The starting design was a 63-residue minibinder with three helices and a C-terminal tail. It had no reliably predicted position on its target, a peptidase M14 domain-containing protein from Clostridia.

Target sequence: MRMLRRVNTKDIVPTNLNYTYELMQTNIKALRKRYSFLNIGNMGKSVLGKDIPYVKIGNGNKEVIYSGGIHASEWITSLLMMKFVENFCKSVVNNFNIYGQSARNIFNQASIYVVPMVNPDGVDLVTGAIKSNTKEYESAKKIANNYSKISFPNGWKANINGVDFKNFQPFCKVL

Starting sequence: DNEKELEKAVKIAFYLFSEYIENGGNKEVIRKLAKKGLKYLDDEYFKKALIEFLESFLFSSFR

Predicted complex (target, then binder):
Amino acid sequence: MRMLRRVNTKDIVPTNLNYTYELMQTNIKALRKRYSFLNIGNMGKSVLGKDIPYVKIGNGNKEVIYSGGIHASEWITSLLMMKFVENFCKSVVNNFNIYGQSARNIFNQASIYVVPMVNPDGVDLVTGAIKSNTKEYESAKKIANNYSKISFPNGWKANINGVDFKNFQPFCKVL
Amino acid sequence: DNEKELEKAVKIAFYLFSEYIENGGNKEVIRKLAKKGLKYLDDEYFKKALIEFLESFLFSSFR
């Protein structure tokens, strides 16, 4: 009989920091290392060349897609997404229920795709990781100006590179 | 404090996710439950964050 190891370690996703792209990347790597049942993938690249990762939880046929970090000023939604992933993983490992449903049962019924930061360039602009006197800032501003319906930086939505999310449910809607 | 408000928001997100799975992806039920869940948050920034989270949730499909 094999006993599942219960996770009794410090949480990976911090709740007391500005939730930057770099921090999110670090947390995804740490979560994958701790929870080997996570699948990490890539939606493509942002305009400034940052990978846009996704995290898949579960093996089931019911597909659910979350996305966050769509608006630059709303990096807290990325943090919310990452805490959701971490807490779900803990519930699966520790055999907890999620509001009357077994987390392990949900894991077997659903495949949950989480895109925690759809707009990493926007978040980095707002948090100051990209400074206004840099080529990156001016490049982003020029690209935003070429899309008359996209305000800069707050109006940056999913992948300006034209990556089509048709095969991974659309959160990249017309703005 | 912000950490406690975030914990509430995450719990509400779990609740809404569980209900979405249980009721076969009925988005109207989730919208009604979300409105009730938002009342448990005190901070308008976290309310806005949860609403944005739920809107992406409402674009999901069941297969």

All structures and effects on binding were computational calls, drawn from a model's assessment of the interface, and none was measured. Each new design was made from, and compared with, the best one so far, termed the working design.

The first design carried E52K, which probably left the binder holding the target about as tightly as before. The mutation reversed a charge in the binder's third helix, but neither Glu52 nor Lys52 had dependable contacts, because the binder's position remained uncertain. The starting sequence stayed as the working design.

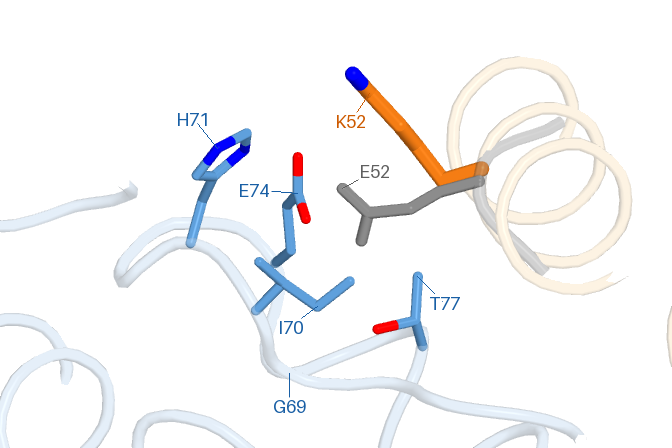
E52K near target Ile70, His71 and Glu74, with the old side chain in gray, the new one in orange and target residues in blue. Throughout, dashed lines are the polar contacts of just the one model drawn; the description keeps to bonds found in a majority of the models.

Given F57W, predicted binding stayed level. The larger ring of Trp57, in the binder's tail, lay against target Tyr66, whereas Phe57 had no assignable partner. This aromatic contact brought no evident advantage, and the mutation was not kept.

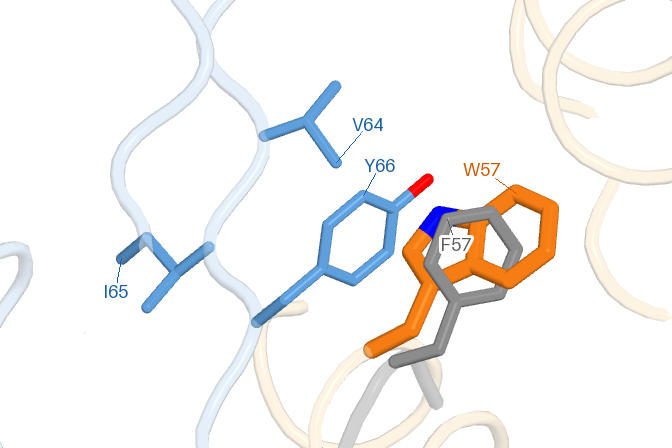
F57W beside target Val64, Ile65 and Tyr66.

Following A13K and F57H, the modelled complex showed impaired binding. The pair put a long, charged side chain into the first helix and a more polar ring into the tail. With no settled pose before or after, contacts could not explain the decline, and both mutations were dropped.

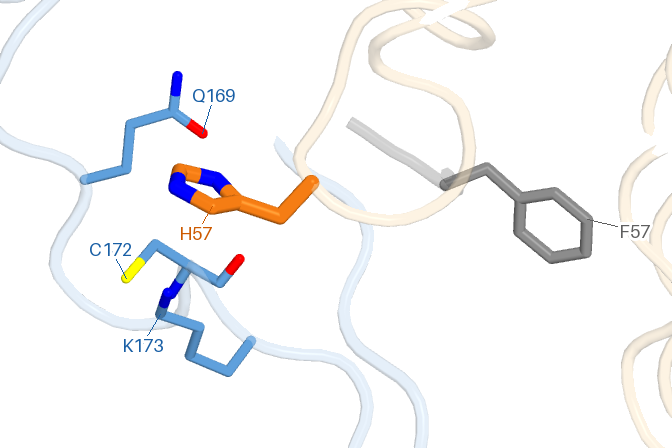
F57H near target Gln169, Cys172 and Lys173, with the old binder laid onto the new pose.

Together, A9P and R63E decreased the binder's predicted affinity. Proline lacks the amide hydrogen that a helix needs, so Pro9 may have disturbed the first helix, although the charge reversal at the binder's C-terminus could also have contributed. The pose was still undefined, and the pair was discarded.

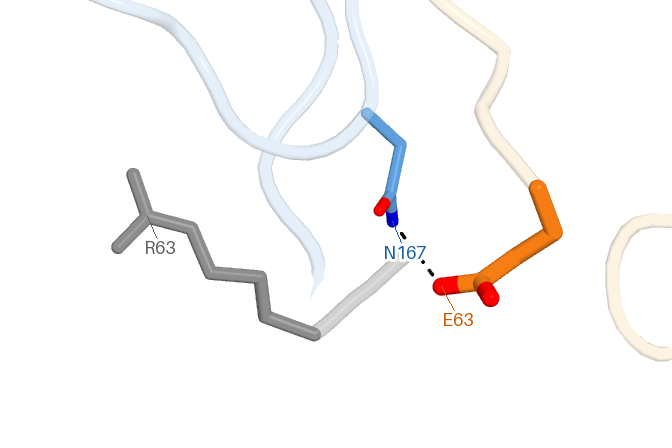
R63E near target Asn167, with the old binder laid onto the new pose.

With L6V and E22K, the binder was expected to grip the target about the same. One mutation shortened a hydrophobic side chain early in the first helix, and the other reversed a charge at its far end. No reliable interface emerged, and the working design was unchanged.

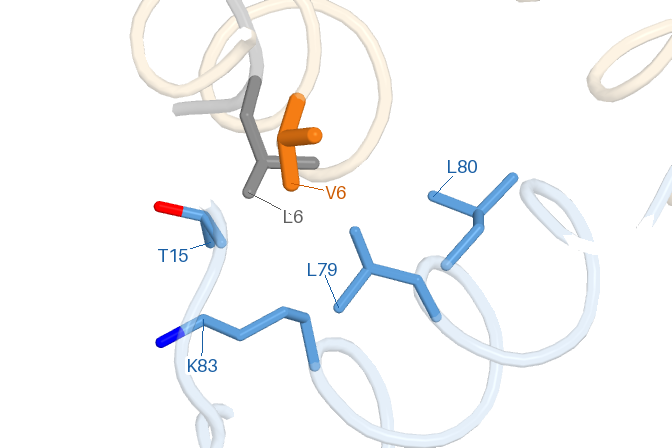
L6V near target Thr15, Leu79, Leu80 and Lys83.

The combination of Y15F and E22G was judged neutral for predicted binding. It removed a hydroxyl and an acidic side chain from the first helix. The binder still had no dependable placement, so the result said little about either position, and neither mutation was retained.

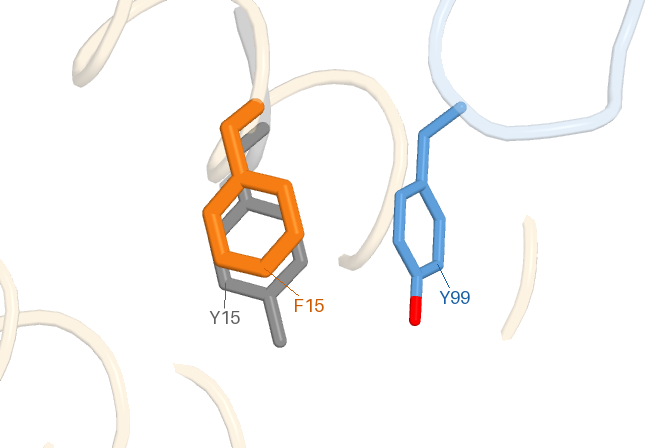
Y15F near target Tyr99.

The mutations I21V and L58Q probably left the binder holding the target more tightly. The model now placed it in a defined pose. Val21, near the end of the first helix, rested against target Gln109 and Ala110, and its backbone hydrogen-bonded to target Lys62. Gln58, in the tail, had no consistent partner. The slightly smaller valine may have let the helix seat itself, but the two mutations were not tested separately. This became the working design.

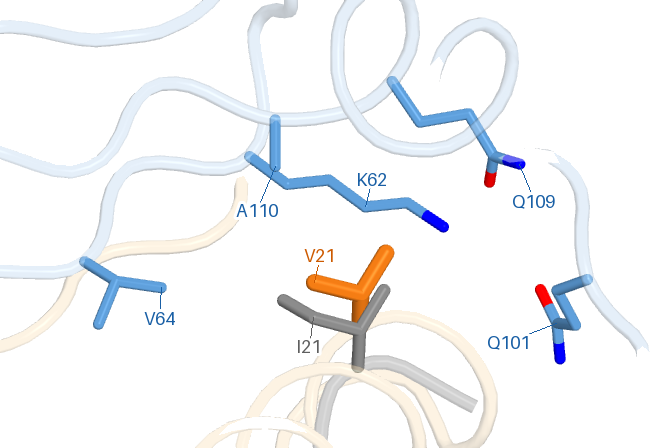
I21V among target Lys62, Val64, Gln101, Gln109 and Ala110.

Given V21R and F46K, predicted binding dropped sharply. Val21 had touched target Lys62, Gln109 and Ala110, while Phe46, in the third helix, had lain against target Ile76. With long, positively charged side chains at both sites, the defined pose disappeared. Arginine near a target lysine and lysine against an isoleucine were both plausible liabilities, and the pair was rejected.

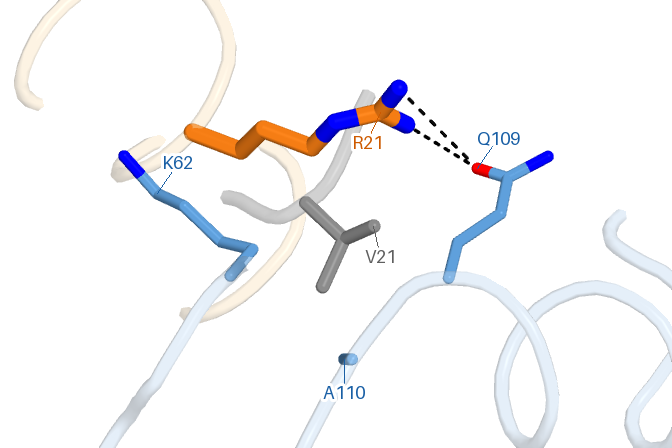
V21R near target Lys62, Gln109 and Ala110.

Following Y20F, the modelled complex showed improved binding. In the first helix, both Tyr20 and Phe20 sat against Val64 on a target strand, so the gain did not come from a new partner. The only chemical difference was the loss of a hydroxyl, which suggested that a wholly nonpolar ring better suited this hydrophobic spot. Phe20 was carried forward.

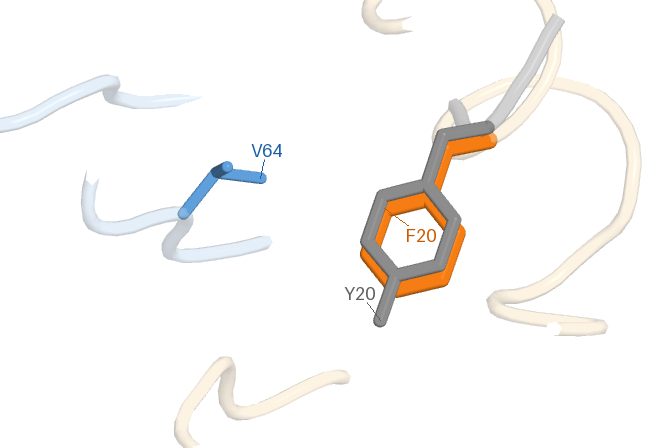
Y20F beside target Val64.

Together, A49F and E55K greatly decreased predicted affinity. Both lay in the third helix, where Ala49 had sat against target Thr77 and Glu55 had only grazed target Gln169. The new design had no reliable pose. A phenyl ring may have been too bulky for the space that a methyl group had filled, though the charge reversal could not be excluded as a cause. Neither mutation was kept.

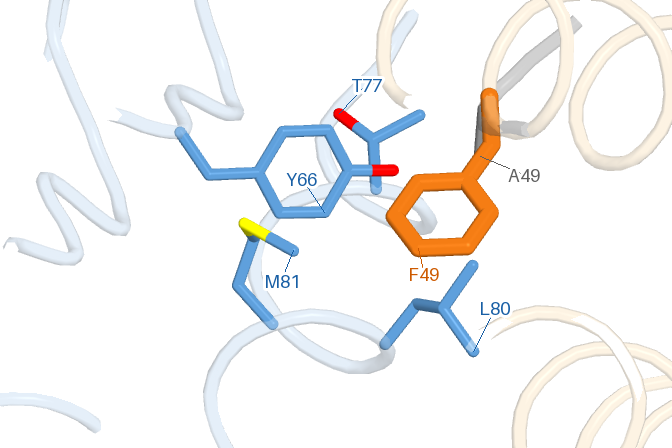
A49F near target Tyr66, Thr77, Leu80 and Met81.

With A13M, the binder was expected to grip the target much worse. Ala13, in the first helix, had touched only target Phe84. Met13 also reached target Leu80 and Met81, and its backbone hydrogen-bonded to target Tyr66. The binder shifted, however. Its Lys11 gained a backbone hydrogen bond to target Tyr99, and its Phe14 met target Asn87 and Tyr99, while contacts from binder Val10, Lys11 and Phe14 to target Leu80, Ile98 and Ala103, respectively, were lost. The longer side chain may have moved the helix into a position that suited its other residues less well. The working design kept Ala13.

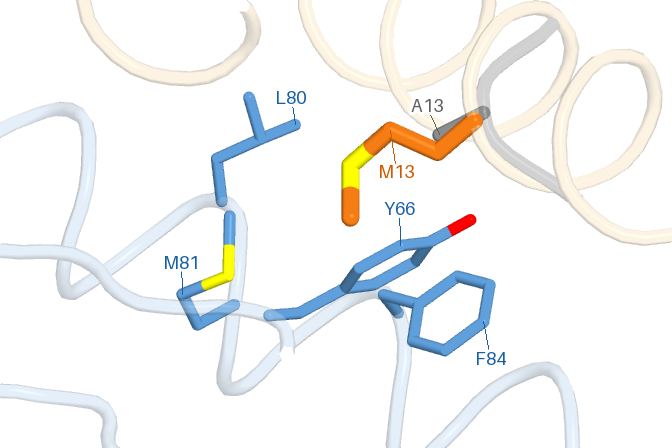
A13M among target Tyr66, Leu80, Met81 and Phe84.

The pairing of A13M with S18V was judged favorable for predicted binding. Met13 again reached target Leu80, Met81 and Phe84, and now lay against Tyr66 as well as bonding to it through the backbone. Further along the helix, Ser18 had contacted target Gln101 and Ile106, whereas Val18 met target Ile98 and Tyr99. The pose shifted, and binder Phe17 gained a backbone hydrogen bond to target Tyr66. Since A13M alone had fared badly, Val18 made the difference in this background, perhaps by giving the displaced helix a nonpolar support. S18V was not tested by itself. Both mutations entered the working design.

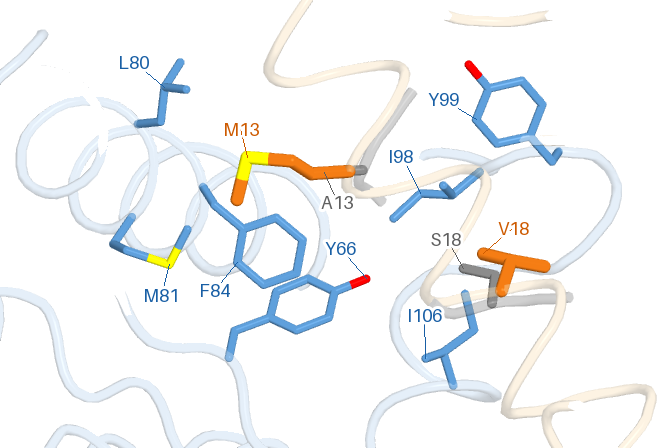
A13M and S18V with target Tyr66, Leu80, Met81, Phe84, Ile98, Tyr99 and Ile106.

The D1L mutation probably left the binder holding the target more tightly. Neither Asp1 nor Leu1 had a persistent target contact at this stage, so local packing did not explain the gain. Elsewhere, binder Ala9 and Phe46 came against target Leu80 as binder Leu6 left it, which suggested a small readjustment around that residue. Leu1 was retained.

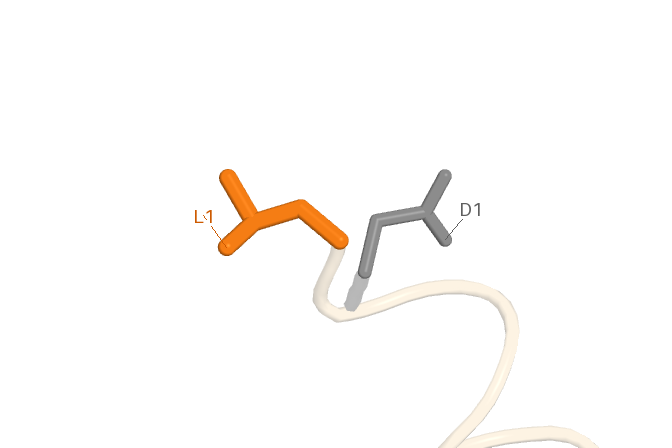
D1L, with no target residue close enough to be drawn.

Given L16E and F53L, predicted binding dropped steeply. Leu16, in the first helix, had only brushed target Tyr66, while Phe53, in the third, had covered target Tyr66 and Met81. After the mutations, the binder could no longer be placed with confidence. A carboxylate at the edge of this largely nonpolar surface may have been costly, but its effect could not be separated from that of the change at position 53. Both were discarded.

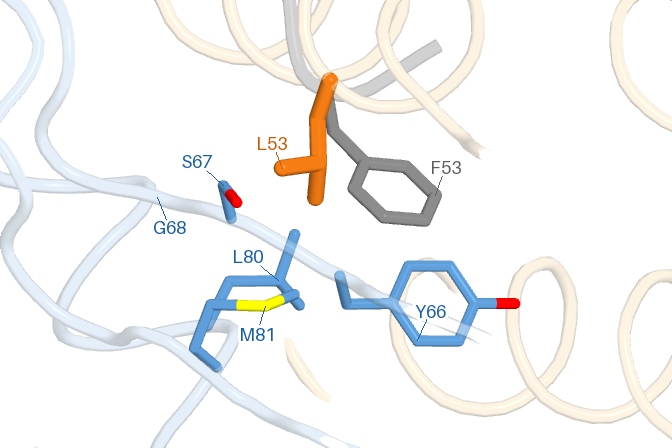
F53L near target Tyr66, Ser67, Gly68, Leu80 and Met81.

Following S56Q and F57V, the modelled complex showed improved binding. Ser56, at the end of the third helix, had hydrogen-bonded to target Ser67, and the longer Gln56 instead lay against target Ile70. Val57 kept the contact with target Tyr66 that Phe57 had made. As the pose shifted, binder Gln58 formed a backbone-to-backbone hydrogen bond with target Ile65, binder Phe59 reached target Val64, and binder Phe20 met target Lys62. Binder Leu6 and Phe17 lost their packing against target Lys83 and Tyr66, respectively. The tail appeared to fit more closely along the target strand, although neither mutation could be credited alone. The pair was adopted.

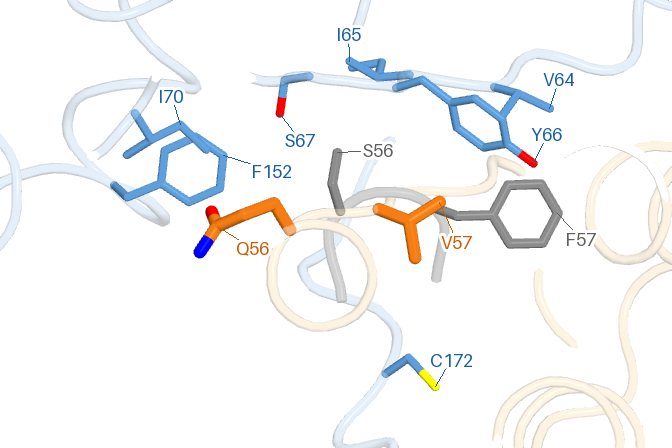
S56Q and F57V with target Val64, Ile65, Tyr66, Ser67, Ile70, Phe152 and Cys172.

Together, F17L and F62R did not appreciably alter predicted affinity. Leu17, in the first helix, remained in the pocket formed by target Phe84, Phe88, Ile106 and Ile112, but lacked the contacts of Phe17 with target Val64 and Ala110 and its backbone bond to Tyr66. In the binder's tail, Phe62 had rested on target Phe171, whereas Arg62 formed a salt bridge with target Glu63. Binder Gln58 also gained contacts with target Phe152 and Pro153. These gains may have offset the reduced packing, and the working design stayed as it was.

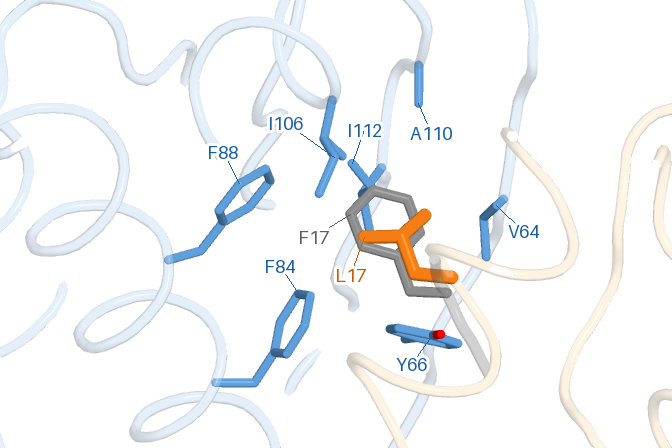
F17L among target Val64, Tyr66, Phe84, Phe88, Ile106, Ala110 and Ile112.

With E3A and Y15W, the binder was expected to grip the target about the same. Ala3 lost the hydrogen bond and packing that Glu3 had made with target Thr15, and binder Leu1, which by now touched that threonine, also left it. Binder Trp15 lay against target Tyr99 as Tyr15 had, and binder Leu6 regained target Lys83. The N-terminal contacts therefore seemed dispensable, unless the other changes had compensated for them. The mutations were not carried forward.

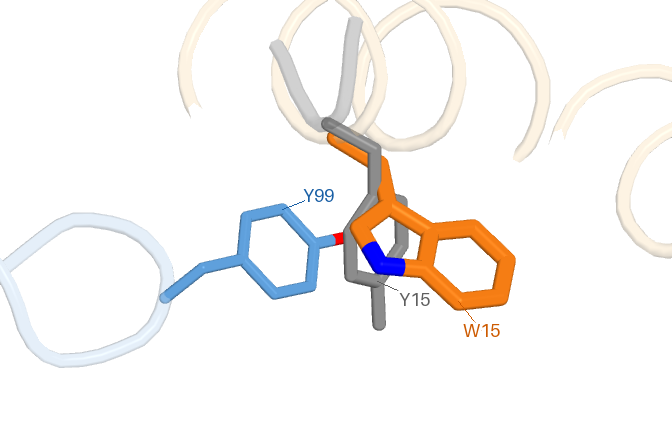
Y15W beside target Tyr99.

The combination of F53I and V57A was judged favorable for predicted binding. Phe53 had spanned target Tyr66 and Met81, whereas Ile53 sat against Thr77, Leu80 and Met81 on the target helix. Ala57 still touched target Tyr66. Binder Phe59 gained a backbone-to-backbone hydrogen bond with target Gln169, and binder Leu6 met target Lys83, while binder Val18 lost target Tyr99. The two smaller side chains may have let the third helix and tail settle closer. The result also showed that position 53 did not require a ring, which cast more suspicion on Glu16 in the L16E and F53L pair, although leucine and isoleucine differ in shape. Both mutations were kept.

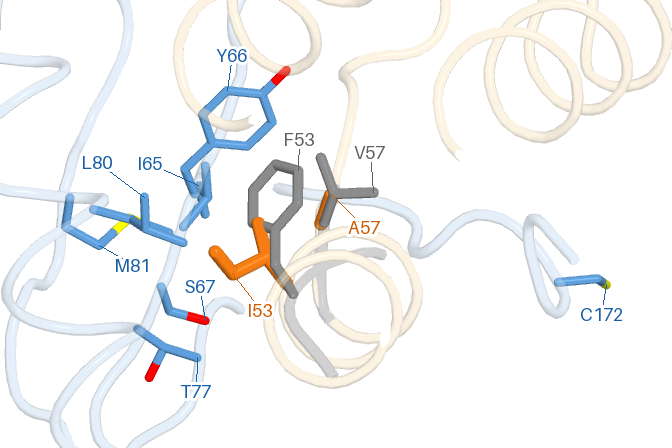
F53I and V57A with target Ile65, Tyr66, Ser67, Thr77, Leu80, Met81 and Cys172.

This design was the best overall. It had a confidently modelled interface and was predicted to bind far better than the start, from which it differed by D1L, A13M, S18V, Y20F, I21V, F53I, S56Q, F57A and L58Q.

Final sequence: LNEKELEKAVKIMFYLFVEFVENGGNKEVIRKLAKKGLKYLDDEYFKKALIEILEQAQFSSFR

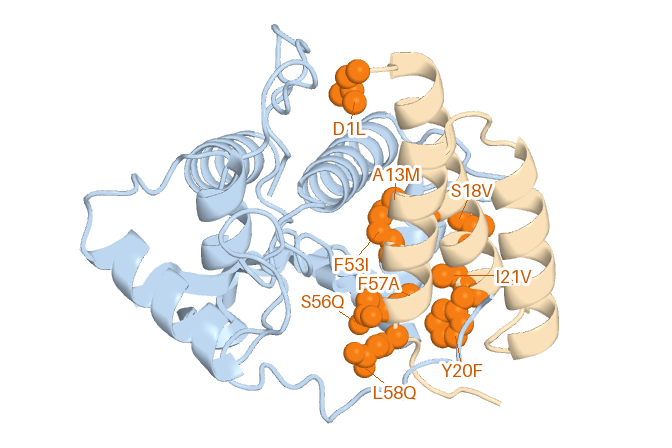
The whole final complex, with the target in pale blue, the binder in pale orange and side chains that differ from the start as orange spheres.

For this target, the predictions favored a first helix with a nonpolar face. Binder Val10, Met13, Phe14 and Phe17 surrounded target Phe84, and Phe17 extended into the pocket lined by target Phe88, Ile106 and Ile112. Methionine at binder position 13 was favored only when accompanied by valine at 18. Position 20 suited phenylalanine over tyrosine against target Val64, and position 21 accommodated a compact valine beside target Gln109.

In the third helix, the favored design placed Phe46 and Ile53 against the target helix bearing Ile76, Leu80 and Met81, kept alanine at 49, and set Gln56 against target Ile70. A small side chain at binder position 57 accompanied a tail whose Gln58, Phe59 and Ser60 made backbone hydrogen bonds with target Ile65, Gln169 and Glu63, respectively. The predictions argued against designs with new charges at binder positions 13, 16, 21 or 46, a bulky ring at 49, or proline at 9, though each of these was tested only alongside another mutation.